# Shaping a minibinder against ribosomal protein P2

Leucine-rich helices offer plenty of greasy surface but few groups that can fix a partner's orientation. A binder must match their shape while accommodating the charges and polar loops nearby. That is the problem posed by this site on ribosomal protein P2 from Burkholderiales, approached here with a three-helix minibinder of 71 residues.

Target sequence, possibly one domain of the protein: MGLLDQLAGQVLGSLGSQQQDPVPQGDLLNSVMGLINQAGGLPGLLQKLQSSGLSDQVASWVGTGENQPVSGDQIRDALGAENIAQIAQQAGLQSEHASTGLAQLLPQIIDTLTPNGQVPQNELLAQGLSLLRGKLFG

Starting binder: SNDDAEEILIFLMLAIRLKQQARRARRSGSPRGLRRARRTYRMIIRELRRSSLSAEEKAFFEKLLEPAVAQ

Folding the sequences together gives this model.
Amino acid sequence: MGLLDQLAGQVLGSLGSQQQDPVPQGDLLNSVMGLINQAGGLPGLLQKLQSSGLSDQVASWVGTGENQPVSGDQIRDALGAENIAQIAQQAGLQSEHASTGLAQLLPQIIDTLTPNGQVPQNELLAQGLSLLRGKLFG
Amino acid sequence: SNDDAEEILIFLMLAIRLKQQARRARRSGSPRGLRRARRTYRMIIRELRRSSLSAEEKAFFEKLLEPAVAQ
């Protein structure tokens, strides 16, 4: 944890007083990666969110502009109570806190995993995510 | 499931934070903010290259991180 903790602290320090988001915890981030995996990859997750009325939000998260916010209730409606309960259990959170944390974390993860403002449609990033799956869930 | 899994999650978290930092700097039009984001990028890449991750995992993170600071 030494140098990586120091580096994480330096990045967080540059964000300063703007740190309103819960710090992404490894447990919640890991649960989101699992959700992406279960959905059949990033395109599957995005389709689920879009079909639940969040098309504008998803477009903003994938795009290069500002991310539109989403509420914990919207996340619960889009993902379903069963999925939220599973994520909460894996992360050691109550369901409401998991929904709120996901509302803050999902736009950031989706934005990061679409590095050129596009959903990865060739095999390079999809293969990379599959490779990480083996390390995270193997 | 082990130290590699934790290390992967740490680099994912760092990629998320770098992209946030770069977006803020671009939104504010701050040349100093952009220079700080590029410095953070170089620090992350240095640690990534020193990590025990496989060459394929390192290549994935390099591809994920580079566009965050491209201008």

Every structure and outcome here is computed, and none comes from a binding measurement. Each mutant is made from the best design so far and compared with it. Substituted residues are always the binder's, and the residues they touch are the target's.

## Phenylalanine in place of Leu9, glutamine in place of Glu57

Leu9, in helix 1, rests against Leu29, Asn30 and Leu136; Glu57, in helix 3, touches Lys135. What follows from enlarging one and neutralizing the other?

Prediction: The mutant is expected to bind far more weakly, with no reliable pose. Crowding or lost attraction to Lys135 could be responsible.

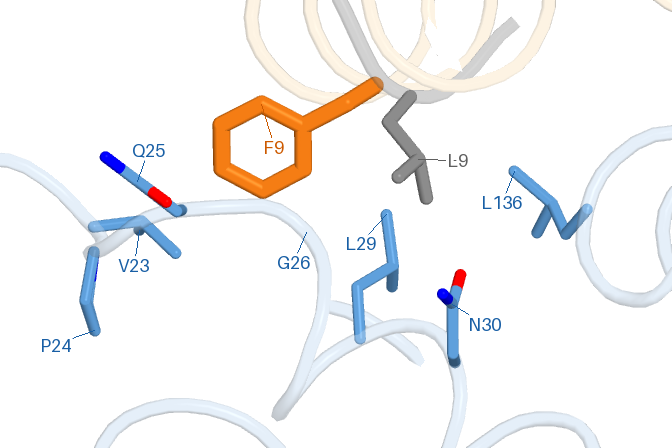
Phenylalanine in place of Leu9 near Leu29, Asn30 and Leu136, with the old side chain gray, the new one orange and target residues blue. These views use one predicted model apiece and draw its polar contacts as dashes; only those that persist from model to model count as bonds in the text.

## Alanine in place of Lys19, valine in place of Phe60

Lys19, in helix 1, forms a salt bridge and backbone hydrogen bond with Asp111. Phe60, in helix 3, lies against Leu125, Gly128, Leu129 and Leu132. How do smaller residues fare?

Prediction: They are expected to hurt badly, leaving placement uncertain. A charge pair and much hydrophobic surface disappear together, and either may matter.

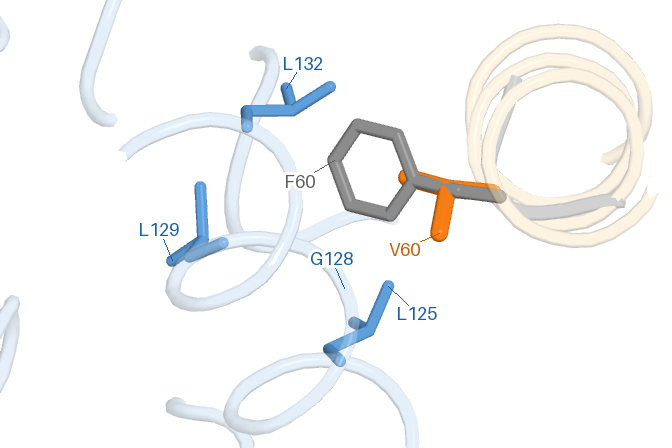
Valine in place of Phe60 near Leu125, Leu129 and Leu132, laid onto the earlier design's pose.

## Lysine in place of Gln20, glutamine in place of Arg24

In helix 1, Gln20 hydrogen-bonds to Gln108 and Arg24 leans on Gln18. Does moving the positive charge matter?

Prediction: Modelled binding is about the same. Lys20 meets Gln18, which Gln24 only grazes. The binder's Pro67 gains Asn116, while its Phe11 and Leu14 lose Leu4 and Leu7, so the changes may offset each other.

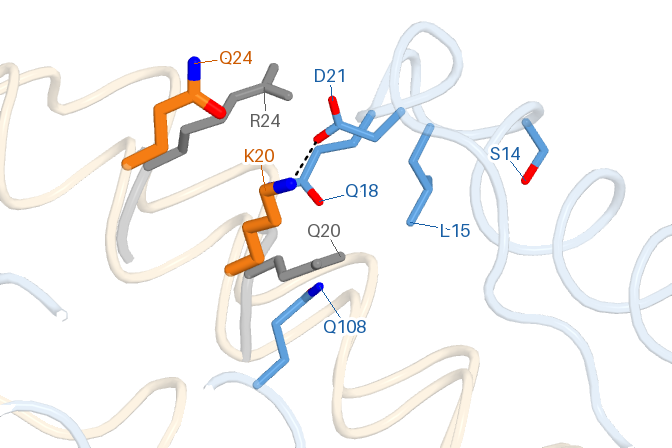
Lysine in place of Gln20 and glutamine in place of Arg24, near Gln18 and Gln108.

## Glutamine in place of Arg17, glutamate in place of Arg24

Arg17, in helix 1, lies along Val11, Leu12 and Leu15, while Arg24 meets Gln18. What does removing both arginines do?

Prediction: Little change in binding is expected. Gln17 keeps Val11 and hydrogen-bonds to Gln25; Glu24 has no lasting contact. New packing by the binder's Met13, Ile16 and Gln20 may compensate.

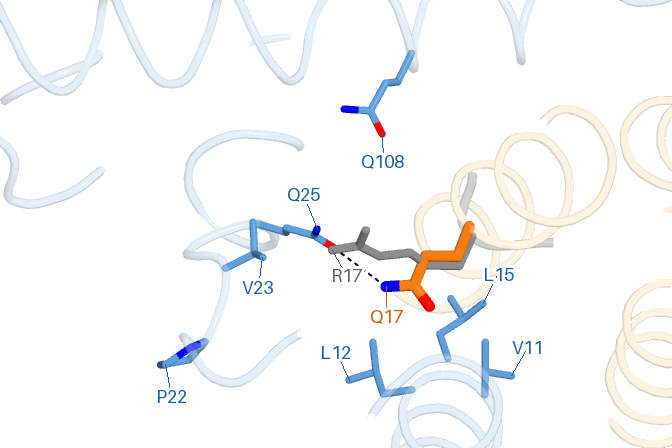
Glutamine in place of Arg17 near Val11, Leu15 and Gln25.

## Arginine in place of Ser1, phenylalanine in place of Met43

Ser1, at the binder's tip, brushes Lys135, and Met43, in helix 2, rests on Leu7. What do larger residues bring?

Prediction: This mutant is predicted to bind more weakly. Arg1 holds no contact, Phe43 stays on Leu7, and the binder's Glu47 loses Leu3. These small shifts offer no clear explanation.

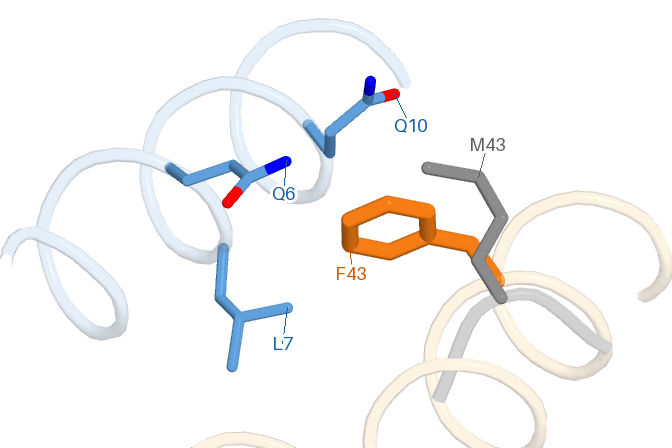
Phenylalanine in place of Met43 near Gln6, Leu7 and Gln10.

## Histidine in place of Ala15, methionine in place of Leu64

Ala15, in helix 1, grazes Thr112. Leu64, in helix 3, sits against Thr112, Leu113 and Pro115. How does reshaping this patch affect binding?

Prediction: Far weaker binding is predicted, without a dependable pose. Histidine may lack room, or flexible methionine may fit less well than branched leucine.

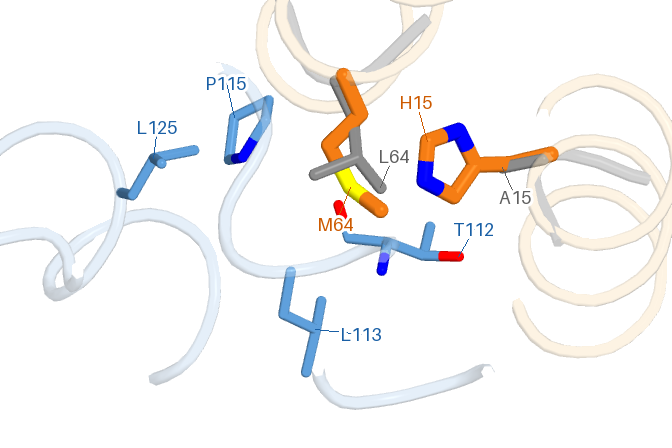
Histidine in place of Ala15 and methionine in place of Leu64 near Thr112, Leu113 and Pro115, laid onto the earlier design's pose.

## Glutamine in place of Ile8, methionine in place of Leu64

Ile8, in helix 1, nestles against Leu132, Lys135 and Leu136, while Leu64 covers Thr112, Leu113 and Pro115. What happens with unbranched replacements?

Prediction: The pair is expected to hurt greatly, and no trustworthy pose emerges. Burying a polar amide among leucines is probably costly, though methionine may contribute.

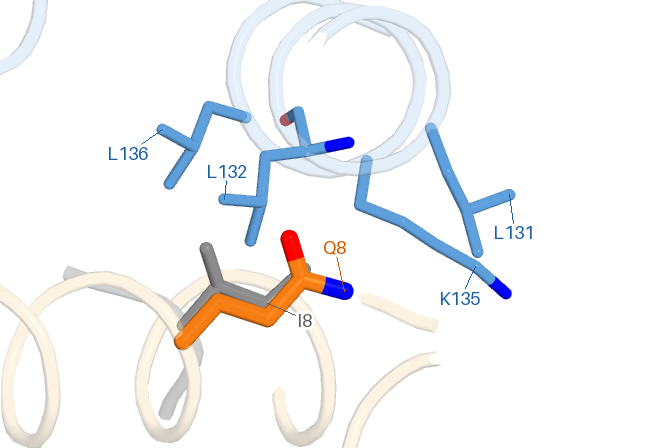
Glutamine in place of Ile8 near Leu132, Lys135 and Leu136.

## Aspartate in place of Glu6, lysine in place of Arg23

In helix 1, Glu6 has no stable contact. Arg23 pairs with Asp111 and hydrogen-bonds to the backbone of Thr64 and Gly65. Do substitutions that preserve charge make a difference?

Prediction: The mutant is predicted to bind more tightly and becomes the best design so far, so both substitutions carry forward. Lys23 keeps Asp111 and Gly65 but trades Thr64 for Asn67, and the binder's Gln20 packs against Gln108. Asp6 stays clear of the target. Lysine may suit this loop better, although it is not tested alone.

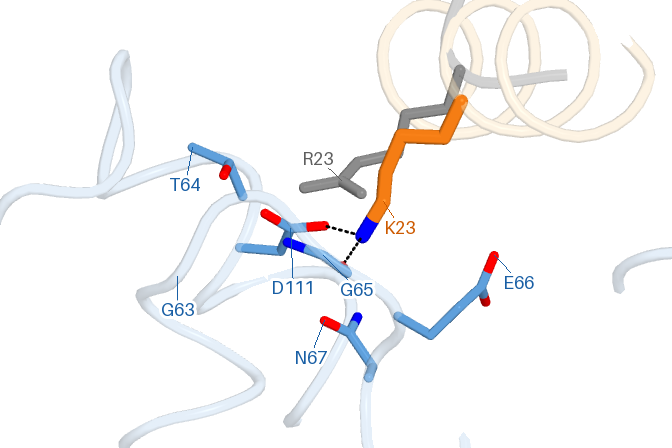
Lysine in place of Arg23 near Gly65, Asn67 and Asp111.

## Phenylalanine in place of Ala15, arginine in place of Glu47

Ala15 skims Thr112, and Glu47, in helix 2, touches Leu7. What comes of adding a ring and reversing a charge?

Prediction: Modelled binding is much weaker. Phe15 still only skims Thr112, and Arg47 leaves Leu7. The contacts hardly explain so large a loss; like histidine earlier, the ring may be too bulky.

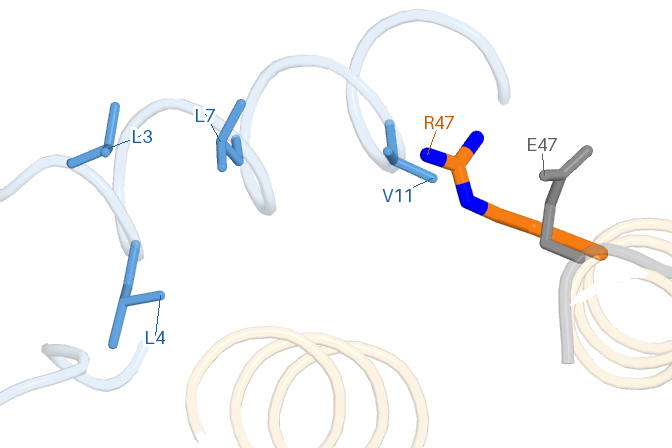
Arginine in place of Glu47 near Leu3, Leu4 and Leu7.

## Methionine in place of Glu7, glutamate in place of Phe60

Glu7, in helix 1, brushes Leu4, while Phe60 covers Leu125, Gly128, Leu129 and Leu132. Can acidic and hydrophobic character trade places?

Prediction: The exchange is expected to hurt severely. Met7 finds no steady partner and Glu60 merely grazes Leu124. The binder's Lys63 and Leu64 lose Leu124 and Thr112, respectively. A carboxylate probably cannot replace a ring among leucines.

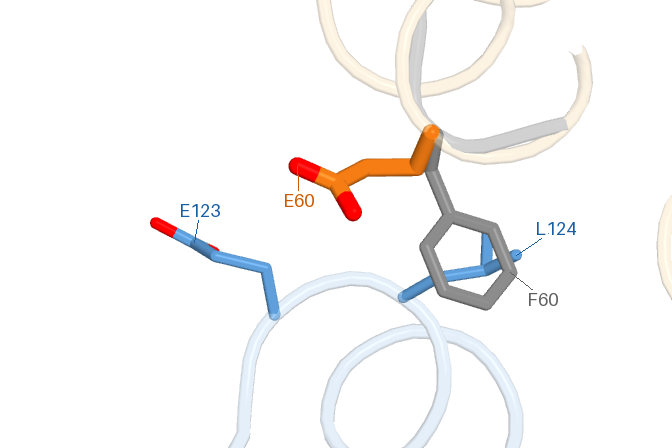
Glutamate in place of Phe60 near Glu123 and Leu124, with the old binder laid onto the new pose.

## Glutamate in place of Asp4, glutamine in place of Leu64

Asp4, in helix 1, forms a salt bridge with Lys135, and Leu64 meets Thr112, Leu113 and Pro115. How do a longer acid and an amide perform?

Prediction: The mutant is predicted to bind far more weakly and cannot be placed with confidence. Since Glu4 retains its charge, polarity at position 64 is the likelier cause.

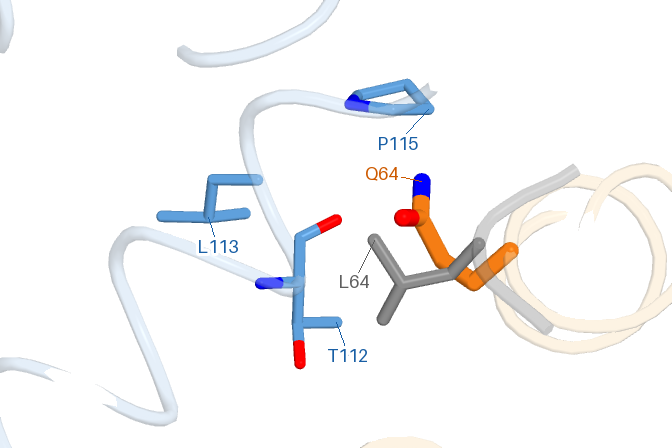
Glutamine in place of Leu64 near Thr112, Leu113 and Pro115.

## Phenylalanine in place of Leu12, glutamate in place of Phe60

Leu12, in helix 1, touches Met33, and Phe60 lies on the patch around Gly128. What if the ring moves between these positions?

Prediction: Binding is expected to weaken sharply, with no credible pose. Glu60 again accompanies a large loss, so little can be inferred about Phe12.

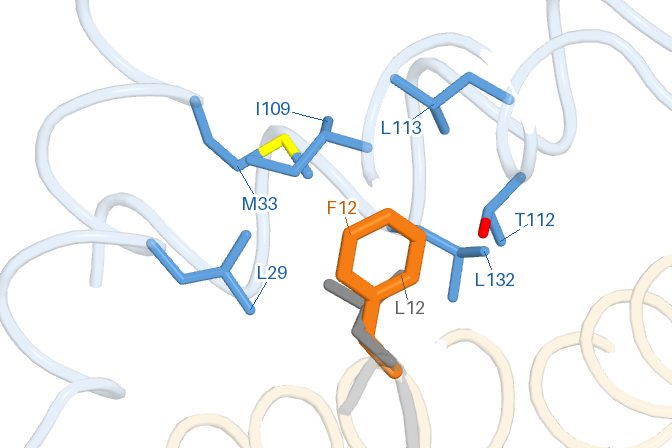
Phenylalanine in place of Leu12 near Leu29, Met33 and Ile109.

## Valine in place of Ile10, glutamine in place of Glu47

Ile10, in helix 1, contacts Leu4, and Glu47 contacts Leu7. What is the effect of trimming one and neutralizing the other?

Prediction: Predicted binding is essentially unchanged. Val10 reaches both leucines, while Gln47 holds neither. The contact from position 47 therefore seems dispensable, at least alongside valine.

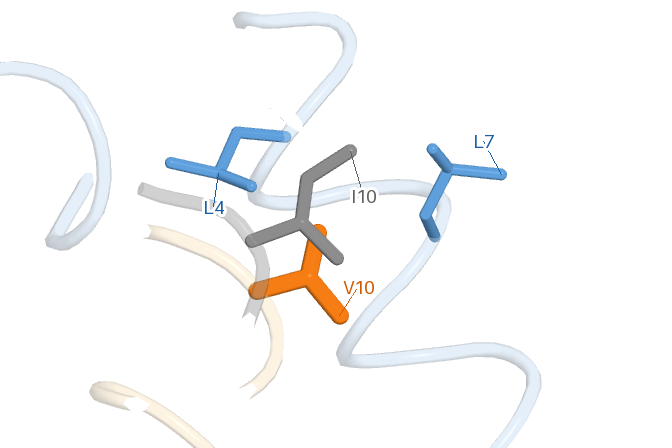
Valine in place of Ile10 near Leu4 and Leu7.

## Glutamate in place of Arg24, lysine in place of Glu57

Arg24 now pairs with Asp21, and Glu57 lies against Leu131 and Lys135. What do two charge reversals do?

Prediction: They are expected to hurt considerably, and the pose is unresolved. Glu24 was tolerated in an earlier setting, which suggests repulsion between the binder's Lys57 and the target's Lys135.

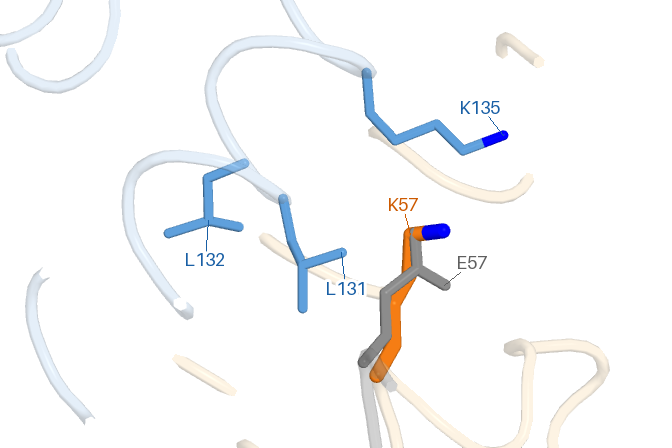
Lysine in place of Glu57 near Leu131 and Lys135.

## Lysine in place of Ala5, aspartate in place of Pro67

Ala5, in helix 1, touches Leu136; Pro67, in helix 3, touches Pro115 and Asn116. How do charged residues behave here?

Prediction: They are expected to help, and both enter the best design so far. Lys5 keeps Leu136, while Asp67 keeps Pro115 and hydrogen-bonds to the Asn116 backbone. The binder's Ile16 gains Ile109, although its Lys23 loses Asn67. The new hydrogen bond may secure this edge, but neither substitution is isolated.

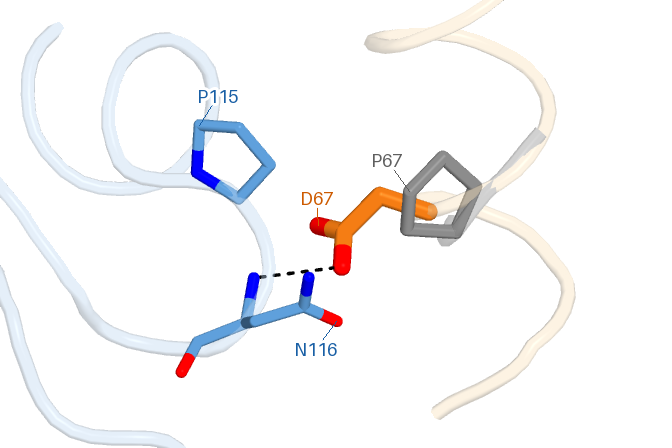
Aspartate in place of Pro67 beside Pro115 and Asn116.

## Histidine in place of Ile16, serine in place of Gln20

In helix 1, Ile16 fits against Gln108, Ile109 and Thr112, and Gln20 against Gln108. Does this partly polar surface suit histidine and serine?

Prediction: The mutant is predicted to bind much more weakly. His16 keeps Ile109 and hydrogen-bonds to Gln108 but loses Thr112; Ser20 scarcely reaches Gln108. The added bond apparently cannot repay the lost packing.

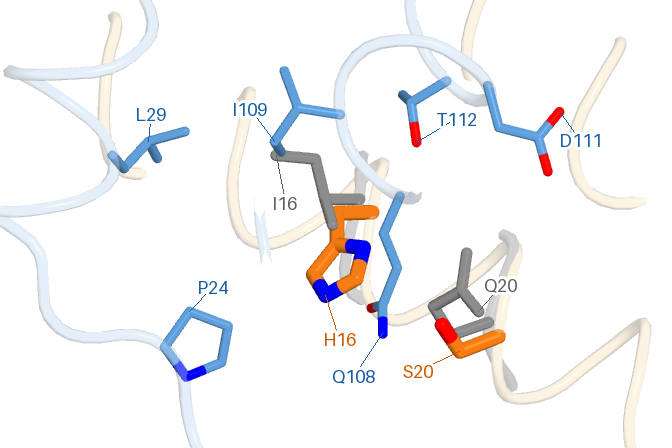
Histidine in place of Ile16 and serine in place of Gln20, near Gln108, Ile109 and Thr112.

## Phenylalanine in place of Ile8, serine in place of Ile16

Ile8 meets Leu132, Lys135 and Leu136, while Ile16 meets Gln108, Ile109 and Thr112. What follows when one grows and the other shrinks?

Prediction: A steep fall in binding is predicted, with no convincing pose. The ring may crowd its neighbors, and serine may leave a gap.

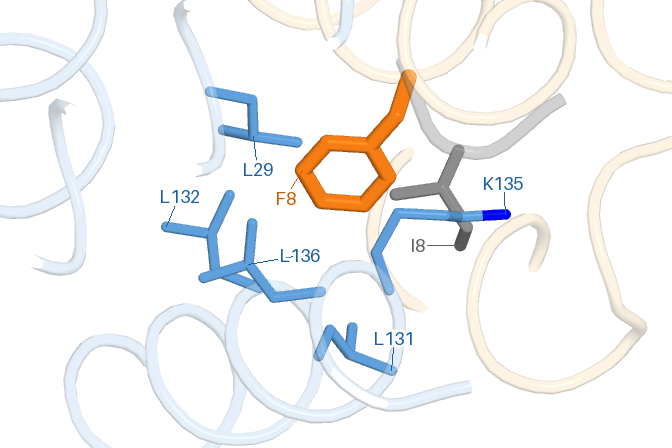
Phenylalanine in place of Ile8 near Leu132, Lys135 and Leu136.

## Histidine in place of Lys63, methionine in place of Leu64

In helix 3, Lys63 grazes Asn116 and Leu124, and Leu64 now rests on Pro115. How does this neighboring pair respond?

Prediction: The mutant is expected to bind more weakly. His63 meets Leu125, and Met64 shifts to Leu113, perhaps at the cost of useful packing on Pro115. The milder loss hints that His15 and Gln8 contributed to the earlier results with Met64.

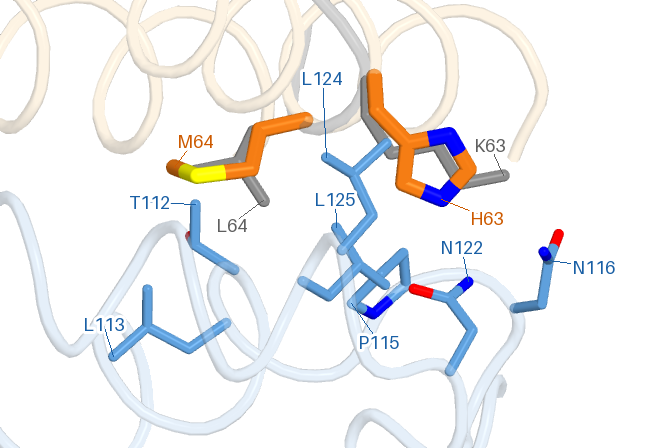
Histidine in place of Lys63 and methionine in place of Leu64, near Leu113, Pro115 and Leu125.

## What the target wants from a binder

The best design overall carries Lys5, Asp6, Lys23 and Asp67. It has a confidently modelled interface and is predicted to bind far more tightly than the starting binder.

Final binder: SNDDKDEILIFLMLAIRLKQQAKRARRSGSPRGLRRARRTYRMIIRELRRSSLSAEEKAFFEKLLEDAVAQ

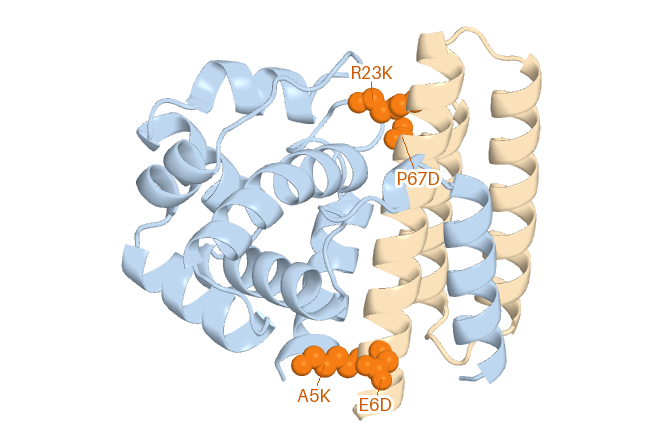
The final complex, with the target pale blue, the binder pale orange and side chains that differ from the start as orange spheres.

Because substitutions come in pairs, individual preferences remain inferences. The predictions favor a hydrophobic center on the binder: Phe60 over the leucines around the target's Gly128, and branched aliphatic residues at positions 8, 9, 16 and 64, with a small alanine at 15.

Around that center, they favor matched polar groups. The binder's Lys19 and Lys23 pair with the target's Asp111, its Glu57 with Lys135, and its Asp67 with the Asn116 backbone. Binder positions 10, 17 and 24 appear more forgiving.

The changes to avoid are polar residues at binder positions 8, 16, 60 and 64, a smaller side chain at 60, rings at 8, 9 or 15, and a positive charge at 57.